Designing a nanobody against a RelE/StbE family toxin

The surface to be covered is a patch of beta strands, edged by loops and short stretches of helix, on a bacterial type II toxin-antitoxin mRNA interferase of the RelE/StbE family. Every structure and binding outcome here is a computer prediction rather than a laboratory measurement.

Target sequence: MKAYEIQLSTRAKKQLKKLNPQIRDNIIPEIQKLATERFPNQFKHLTKHITADYRLRIGDYRVLYDVYDEDKVVLILVVGHRRDVYR

Starting nanobody: QVQLQESGGGLVQPGGSLRLSCAASGRTSSIRAMGWFRQAPGKGREFVASILFSRGLTDYTDSVKGRFTISRDNAKNTMYLQMNNLKPEDTATYYCARGRYFGVVISEEDVDHWGQGTQVTVSS

Co-folded model of the target and the binder:
């Protein structure tokens, strides 16, 4: 199965740069795994969420993303602490 | 082919407002991000604002936050930049840009199509 391309929104790219480096080092590999498994065990389908269709949980942090199967793209929309990403 | 056409530039006094438009025509079906860049005389082209058409997510360079608002109308394939409280430092040629990628337009390397530019001059 071909790997999906991981793309970041402008917002997600800036959010990653602002994270504590240790937290970013924990999150980036989990995002990269979405290229070969876009629905891992820590995922959740978000019903009627305005920001994204899916989320990936990494400790207290969340990665909100959309999947475009025809284009083979996973778009990372938001990355942040669980208290902040649902706003 | 995609074509981008800017409009709405002009001359305005400090504190004034302008609204820029960028109409996209031609083949537009695969693009998820668009943005505005500007170039002042003697300077490189710099990022101003971007919008993700699918979700309406926006981003701004720090010097325009709170003064500029980017928006889109998906039905018209048109992007807007509302510029309020204009300052002389905002004087530049403003370019509409379409992203090569789904969600990133923050540097020139992310852009696959440019408009021709519209002049904004803020002068007393």
């Amino acid at each position: 199965m071909k790997a999906y391309e991981i793309q970041l929104s402008t917002r997600a790219k800036k959010q990653l740069k602002k994270l504590n480096p240790q937290i970013r080092d924990n999150i980036i590999p989990e995002i990269q795994k979405l290229a070969t498994e876009r629905f891992p065990n820590q995922f959740k389908h978000l019903t009627k969420h305005i920001t994204a269709d899916y989320r990936l949980r990494i400790g207290d942090y969340r990665v909100l993303y959309d999947v475009y199967d025809e284009d083979k793209v996973v778009l990372i929309l938001v990355v942040g602490h669980r208290r902040d990403v649902y706003r | 082919q995609v074509q981008l056409q800017e409009s709405g530039g002009g001359l305005v006094q400090p504190g004034g407002s302008l609204r820029l438009s960028c109409a996209a025509s031609g083949r537009t079906s695969s693009i998820r991000a668009m943005g505005w860049f500007r170039q002042a005389p003697g300077k490189g082209r710099e990022f101003v604002a971007s919008i993700l058409f699918s979700r309406g997510l926006t981003d701004y360079t720090d010097s325009v936050k709170g003064r500029f608002t980017i928006s889109r109308d998906n039905a018209k394939n048109t992007m807007y930049l509302q510029m309020n409280n204009l300052k002389p430092e905002d004087t530049a040629t403003y370019y509409c840009a379409r992203g090569r990628y789904f969600g990133v337009v923050i540097s020139e390397e992310d852009v696959d199509h440019w408009g021709q530019g519209t002049q904004v001059t803020v002068s007393s």

Numbering runs sequentially along each chain, not by an antibody scheme. Each mutant is made from the template, the best design so far, and compared with it. Mutated residues belong to the binder, and the partners they contact belong to the target.

1. The starting design has no reliable pose, so its contacts are unknown. Is predicted binding lost with Y101I, G103R and V105I in CDR3? Yes, it declines, and the template stays. The mutant has no reliable pose either, leaving no contacts to explain why.

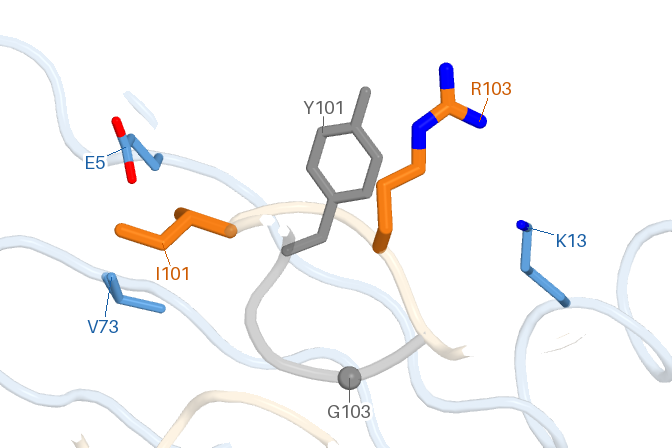
G103R and Y101I near target Glu5, Lys13 and Val73, with the old binder laid onto the new pose (old side chains gray, new ones orange, target residues blue). Dashes in these pictures mark polar contacts in a single prediction; only those that persist from model to model count as bonds in the text.

2. What is the expected outcome of S30R in CDR1 with S54R and T58A in CDR2, again at positions with no known contacts? Probably improved binding, and this mutant becomes the template. A pose emerges in which Arg54 forms salt bridges with Asp53 and Asp66, while Arg30 and Ala58 make no steady contact. Pairing a positive side chain with two acids is the likeliest benefit, though it is not tested alone.

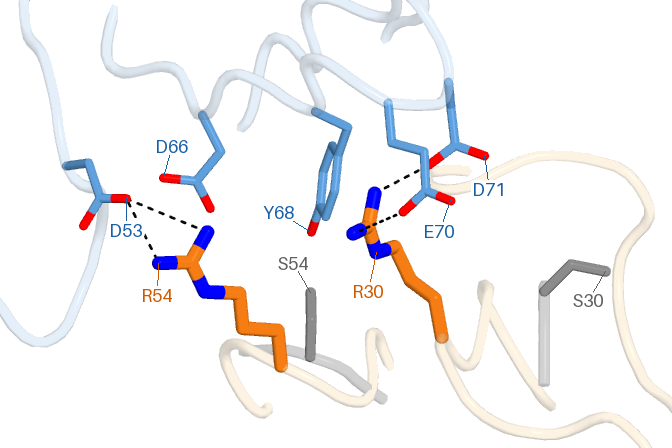
S54R and S30R with target Asp53, Asp66, Tyr68, Glu70 and Asp71.

3. In CDR2, Leu52 grazes Ser9 and Leu77, and Asp59 touches Thr10 and pairs with Lys14. Arg55 bridges Asp53 and Asp66, hydrogen-bonds to the backbone of His49 and Ile50, and rests on Thr51, Ala52 and Leu77. Would L52Q, R55K and D59E be expected to raise or lower binding? Lower it sharply, most likely. No dependable pose remains. Lysine keeps the charge but may be unable to reproduce arginine's spread of hydrogen bonds.

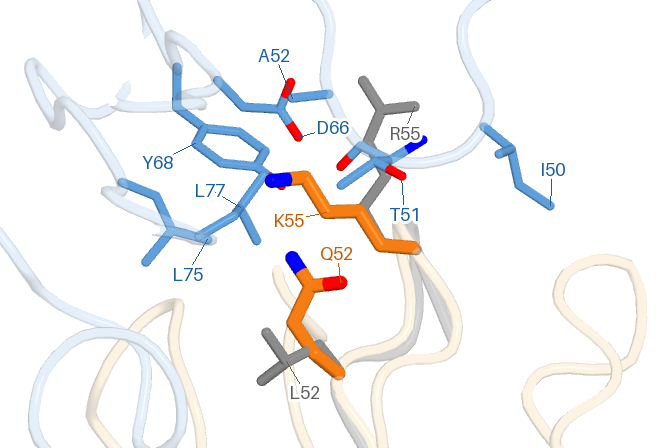
R55K and L52Q, laid onto the earlier design's pose, near target Ile50, Thr51, Ala52, Asp66 and Leu77.

4. Besides Arg55 and its network, the template has Leu57 against Arg11, and Phe102 backbone-bonded to Gln7 and nestled among Gln7, Tyr68, Asp71, Val73 and Leu75. Are R55S, L57F and F102R tolerated without loss of predicted affinity? No, much is lost, and the pose becomes uncertain. Serine cannot make the salt bridges, and arginine probably suits the largely nonpolar patch poorly.

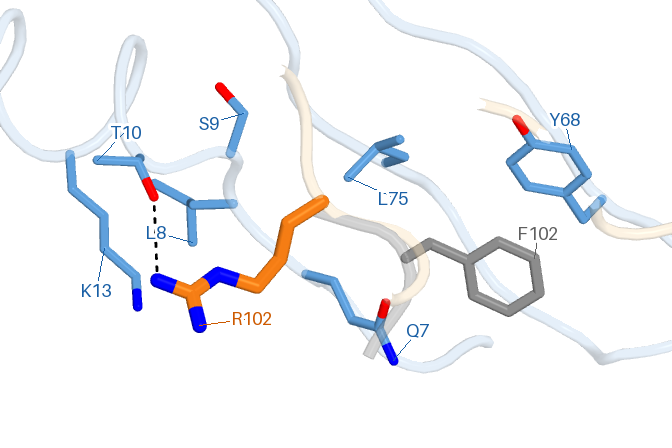
F102R with target Gln7, Tyr68 and Leu75.

5. L57Y, F102M and I106S replace side chains lying on Arg11, the Val73 and Leu75 patch, and Thr10, respectively. Is it true that they would impair predicted recognition? Not true; it stays about steady, and the template is kept. Met102 preserves most of phenylalanine's contacts, suggesting that nonpolar bulk can serve without a ring. Tyr57 bonds to the Thr51 backbone and Ser106 lets go of Thr10, so gains and losses may cancel.

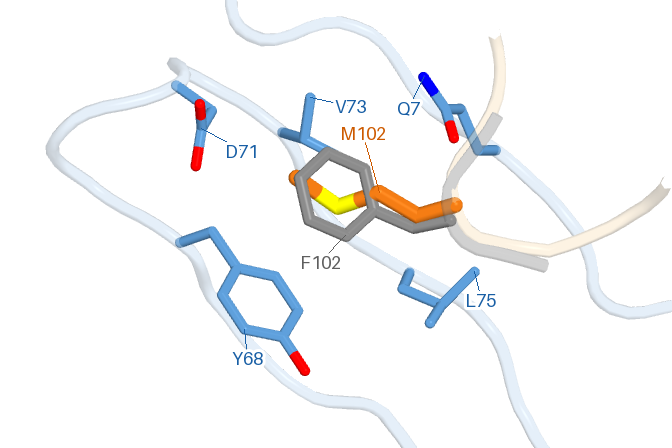
F102M with target Gln7, Tyr68, Asp71, Val73 and Leu75.

6. Arg32 in CDR1 has no steady partner, Tyr101 leans on Gln7, and Phe102 fills its patch. Do R32K, Y101K and F102Y make a predicted gain, a loss or neither? A gain, and all three enter the template. Lys101 reaches Glu5 for a salt bridge, Tyr102 keeps most of the packing and adds a hydrogen bond to Asp71, and Lys32 brushes Asp71. Either new bond to an acid could account for the improvement.

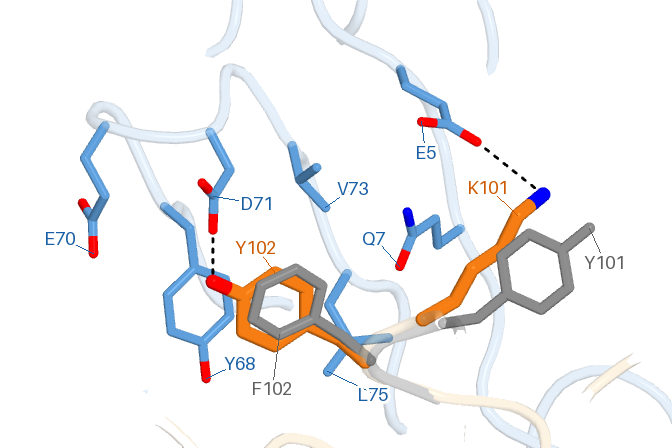
F102Y and Y101K with target Glu5, Gln7, Tyr68, Asp71 and Val73.

7. Arg30 now rests on Tyr68, Lys101 engages Glu5 and Gln7, and Val105 skims Thr10. Is predicted binding lost with R30S, K101L and V105T? Yes, it declines. Ser30 and Thr105 have no steady partners, and Leu101 only brushes Gln7 and Val73. Losing lysine's charge may matter, although the binder's Arg100 takes over Glu5 and several CDR2 contacts also shift.

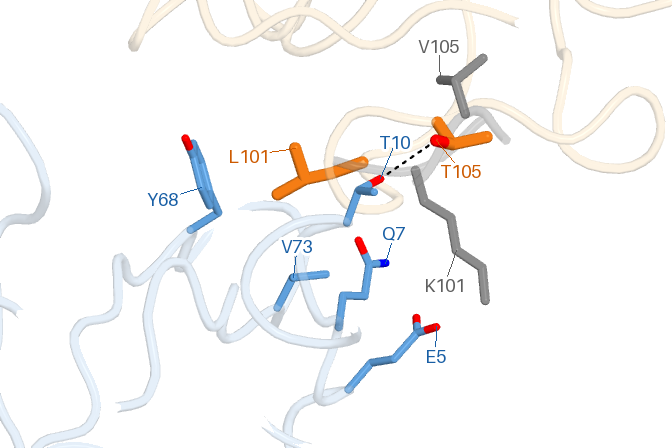
K101L and V105T with target Glu5, Gln7, Thr10 and Val73.

8. R55Y replaces a partner of Asp53 and Asp66, while V104I and I106F enlarge side chains touching Lys13 and Thr10. What outcome is expected? Probably greatly diminished binding. The mutant has no trustworthy pose. Removing Arg55 is a plausible cause, since tyrosine offers the acids no positive charge.

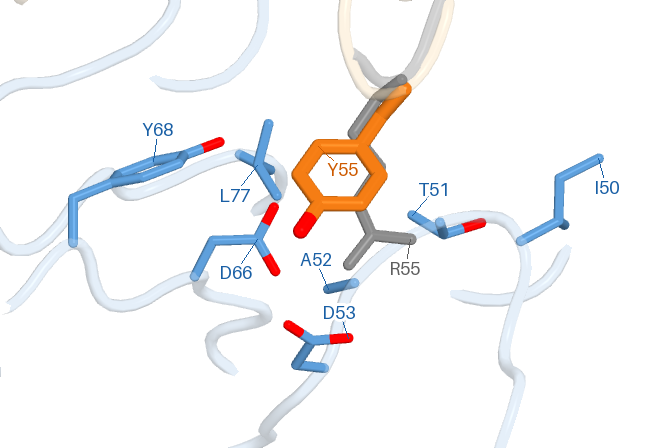
R55Y, laid onto the earlier design's pose, near target Thr51, Ala52, Asp53 and Asp66.

9. Lys32 brushes Asp71, Leu57 touches Arg11, and Gly103 shares a backbone hydrogen bond with Thr10. Would K32H, L57Y and G103Y be expected to raise or lower binding? Lower it, most likely. His32 meets Tyr68, Tyr57 bonds to the Thr51 backbone, and Tyr103 bonds through its backbone to Gln7 instead. The salt bridges from the binder's Asp59 and Lys101 disappear, so bulk at 103 may displace the loop.

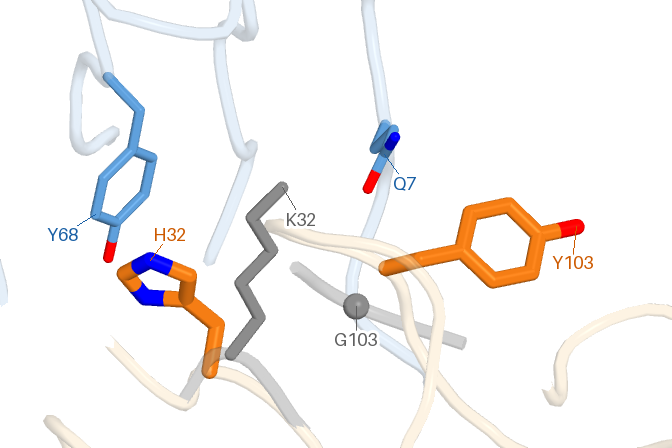
G103Y and K32H with target Gln7 and Tyr68, the old binder laid onto the new pose.

10. Arg30 and Arg54 both touch Tyr68, Arg54 also bridges Asp53 and Asp66, and Tyr102 covers Val73 and Leu75. Are R30T, R54N and Y102R tolerated without loss of predicted affinity? No, the loss is large, and no clear pose survives. Removing charge beside the acids and adding it over nonpolar residues could each be responsible.

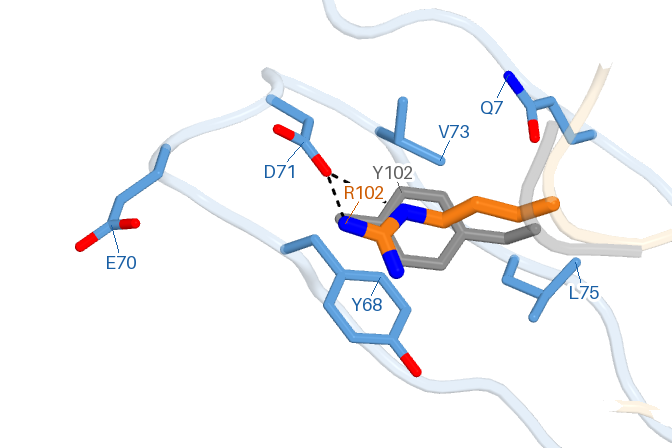
Y102R with target Tyr68, Asp71, Val73 and Leu75.

11. Val104 lies against Lys13. Is it true that V104D alone would impair predicted recognition? Not true; it improves, and Asp104 joins the template. The aspartate hydrogen-bonds to both the backbone and side chain of Thr10, near the start of a helix, where exposed backbone NH groups often welcome a carboxylate. The binder's Lys32 also pairs with Asp71. Together these apparently outweigh the Thr10 contacts that its Gly103 and Ile106 give up.

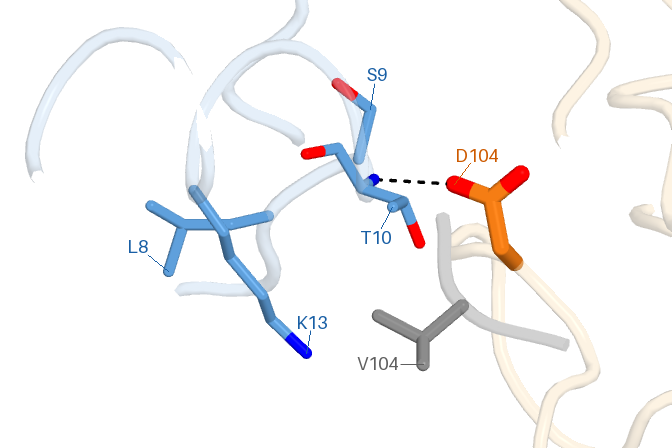
V104D with target Ser9, Thr10 and Lys13.

12. Arg54 holds the two aspartates, Tyr102 occupies its patch, and Ile106 now only grazes Thr10. Are R54K, Y102N and I106F a predicted gain, a loss or neutral? A large loss, with no credible pose. Charge alone may be insufficient at 54, or asparagine too small and polar at 102; this mutant cannot separate the two.

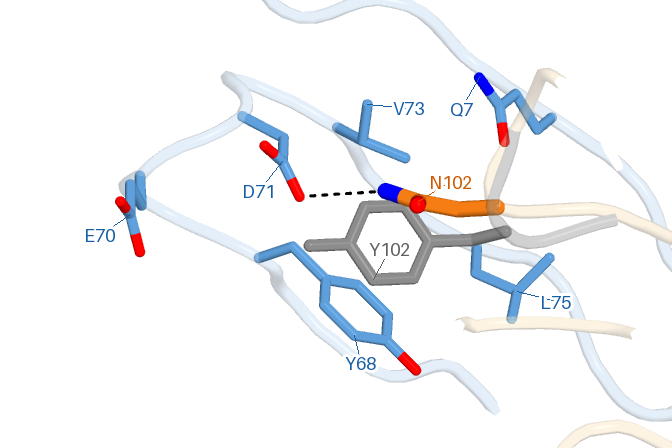
Y102N with target Gln7, Tyr68, Asp71, Val73 and Leu75.

13. In CDR2, Phe53 has no steady partner, Leu57 touches Arg11, and Asp59 contacts Thr10 and pairs with Lys14. Is predicted binding lost with F53W, L57I and D59L? No, it is gained, and this mutant becomes the template. Leu59 stays on Thr10, while Trp53 and Ile57 make no lasting contact. The binder's Lys65 no longer sits near the like-charged Lys14, which may help, but two salt bridges also go, so the contacts do not readily explain the gain.

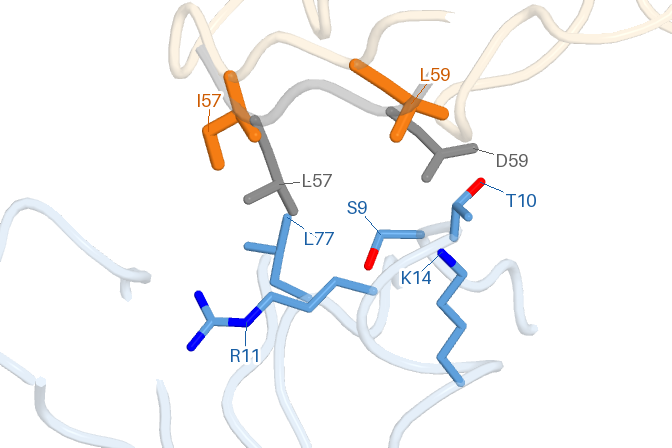
D59L and L57I with target Thr10, Arg11 and Lys14.

14. Arg30 skims Tyr68 and Glu70, Arg54 bridges Asp53 and Asp66, and Tyr102 bonds to Asp71. What is expected of the reversions R30S, R54S and Y102F? Probably much weaker binding. Ser54 hydrogen-bonds to Tyr68 but leaves the acids, Phe102 packs without the Asp71 bond, and the binder's Lys101 loses Glu5. Earlier templates managed with Phe102, making the loss of Arg54 the stronger suspect.

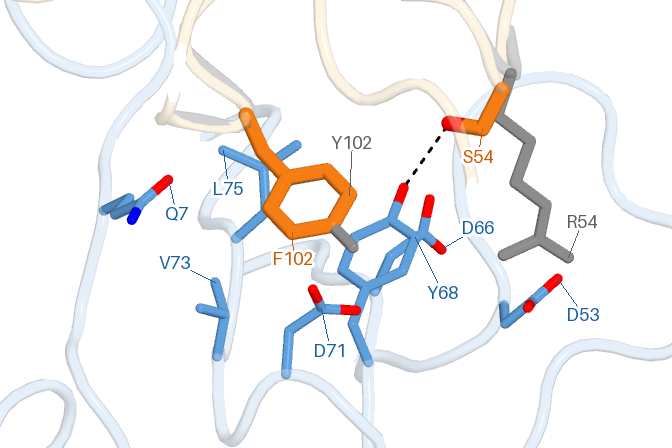
Y102F and R54S with target Asp53, Asp66, Tyr68 and Asp71.

15. Arg55 holds both aspartates and the Ile50 backbone, Lys101 pairs with Glu5, and Gly103 lightly touches Gln7, Leu8 and Leu75. Would R55H, K101Y and G103N be expected to raise or lower binding? Lower it, most likely. His55 still hydrogen-bonds to both acids, and Asn103 bonds to the Leu8 backbone, but Tyr101 abandons Glu5 and the binder's Arg54 loses Asp66. Neutral hydrogen bonds seem an incomplete substitute for these salt bridges.

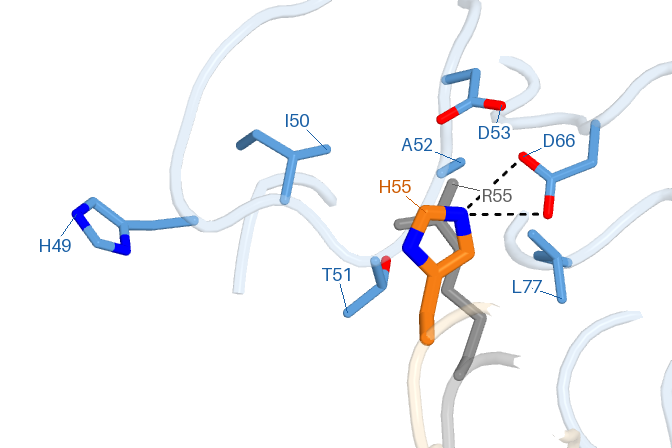
R55H with target Ile50, Thr51, Ala52, Asp53 and Asp66.

16. Arg54 grips the acid pair, Tyr102 bonds to Asp71, and Gly103 sits near Gln7 and Leu8. Are R54L, Y102F and G103L tolerated without loss of predicted affinity? No, it falls steeply. Leu54 rests on Tyr68, Leu103 presses against Gln7 and Leu8, and Phe102 keeps its packing. Nonpolar contact apparently cannot repay the lost bonds to three aspartates.

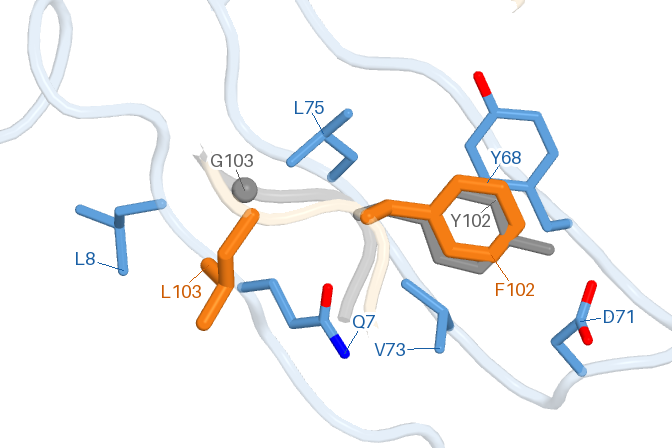
Y102F and G103L with target Gln7, Leu8, Tyr68, Asp71 and Leu75.

17. Arg54 pairs with Asp53 and Asp66, Ile57 has no steady partner, and Asp104 bonds to Thr10. Is it true that R54Y, I57P and D104S would impair predicted recognition? True, and severely, leaving the pose unresolved. Two charged anchors go at once, and proline may also distort CDR2.

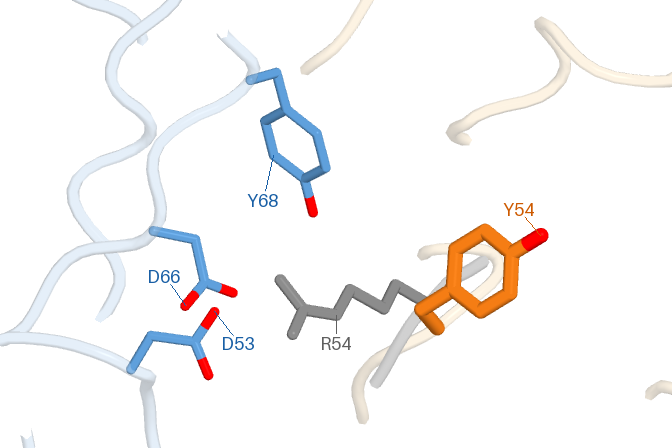
R54Y, laid onto the earlier design's pose, near target Asp53, Asp66 and Tyr68.

The best design is mutant 13, which carries S30R, R32K, F53W, S54R, L57I, T58A, D59L, Y101K, F102Y and V104D. It has a confidently modelled interface and is predicted to bind far better than the start.

Final nanobody: QVQLQESGGGLVQPGGSLRLSCAASGRTSRIKAMGWFRQAPGKGREFVASILWRRGIALYTDSVKGRFTISRDNAKNTMYLQMNNLKPEDTATYYCARGRKYGDVISEEDVDHWGQGTQVTVSS

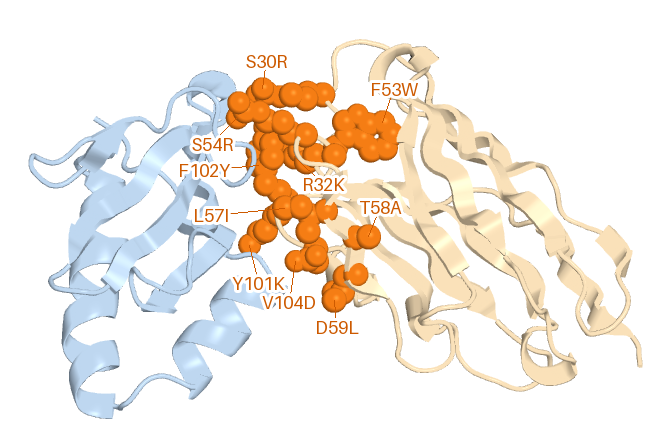
The whole final complex, target pale blue and binder pale orange, with side chains that differ from the start as orange spheres.

Against this target, the predictions favor arginines at binder positions 54 and 55, both engaging the target's Asp53 and Asp66. In CDR3 they favor lysine at 101 facing Glu5, aspartate at 104 bonding to Thr10, and a large, mostly nonpolar side chain at 102 over Tyr68, Val73 and Leu75, with tyrosine adding a bond to Asp71. The binder's Leu59 also touches Thr10, and its former salt bridge to Lys14 appears dispensable.

The predictions argue against replacing either arginine, even with lysine, putting arginine or asparagine at 102, or enlarging Gly103. Only V104D is tested alone, so the other preferences are inferred from mutations made in groups.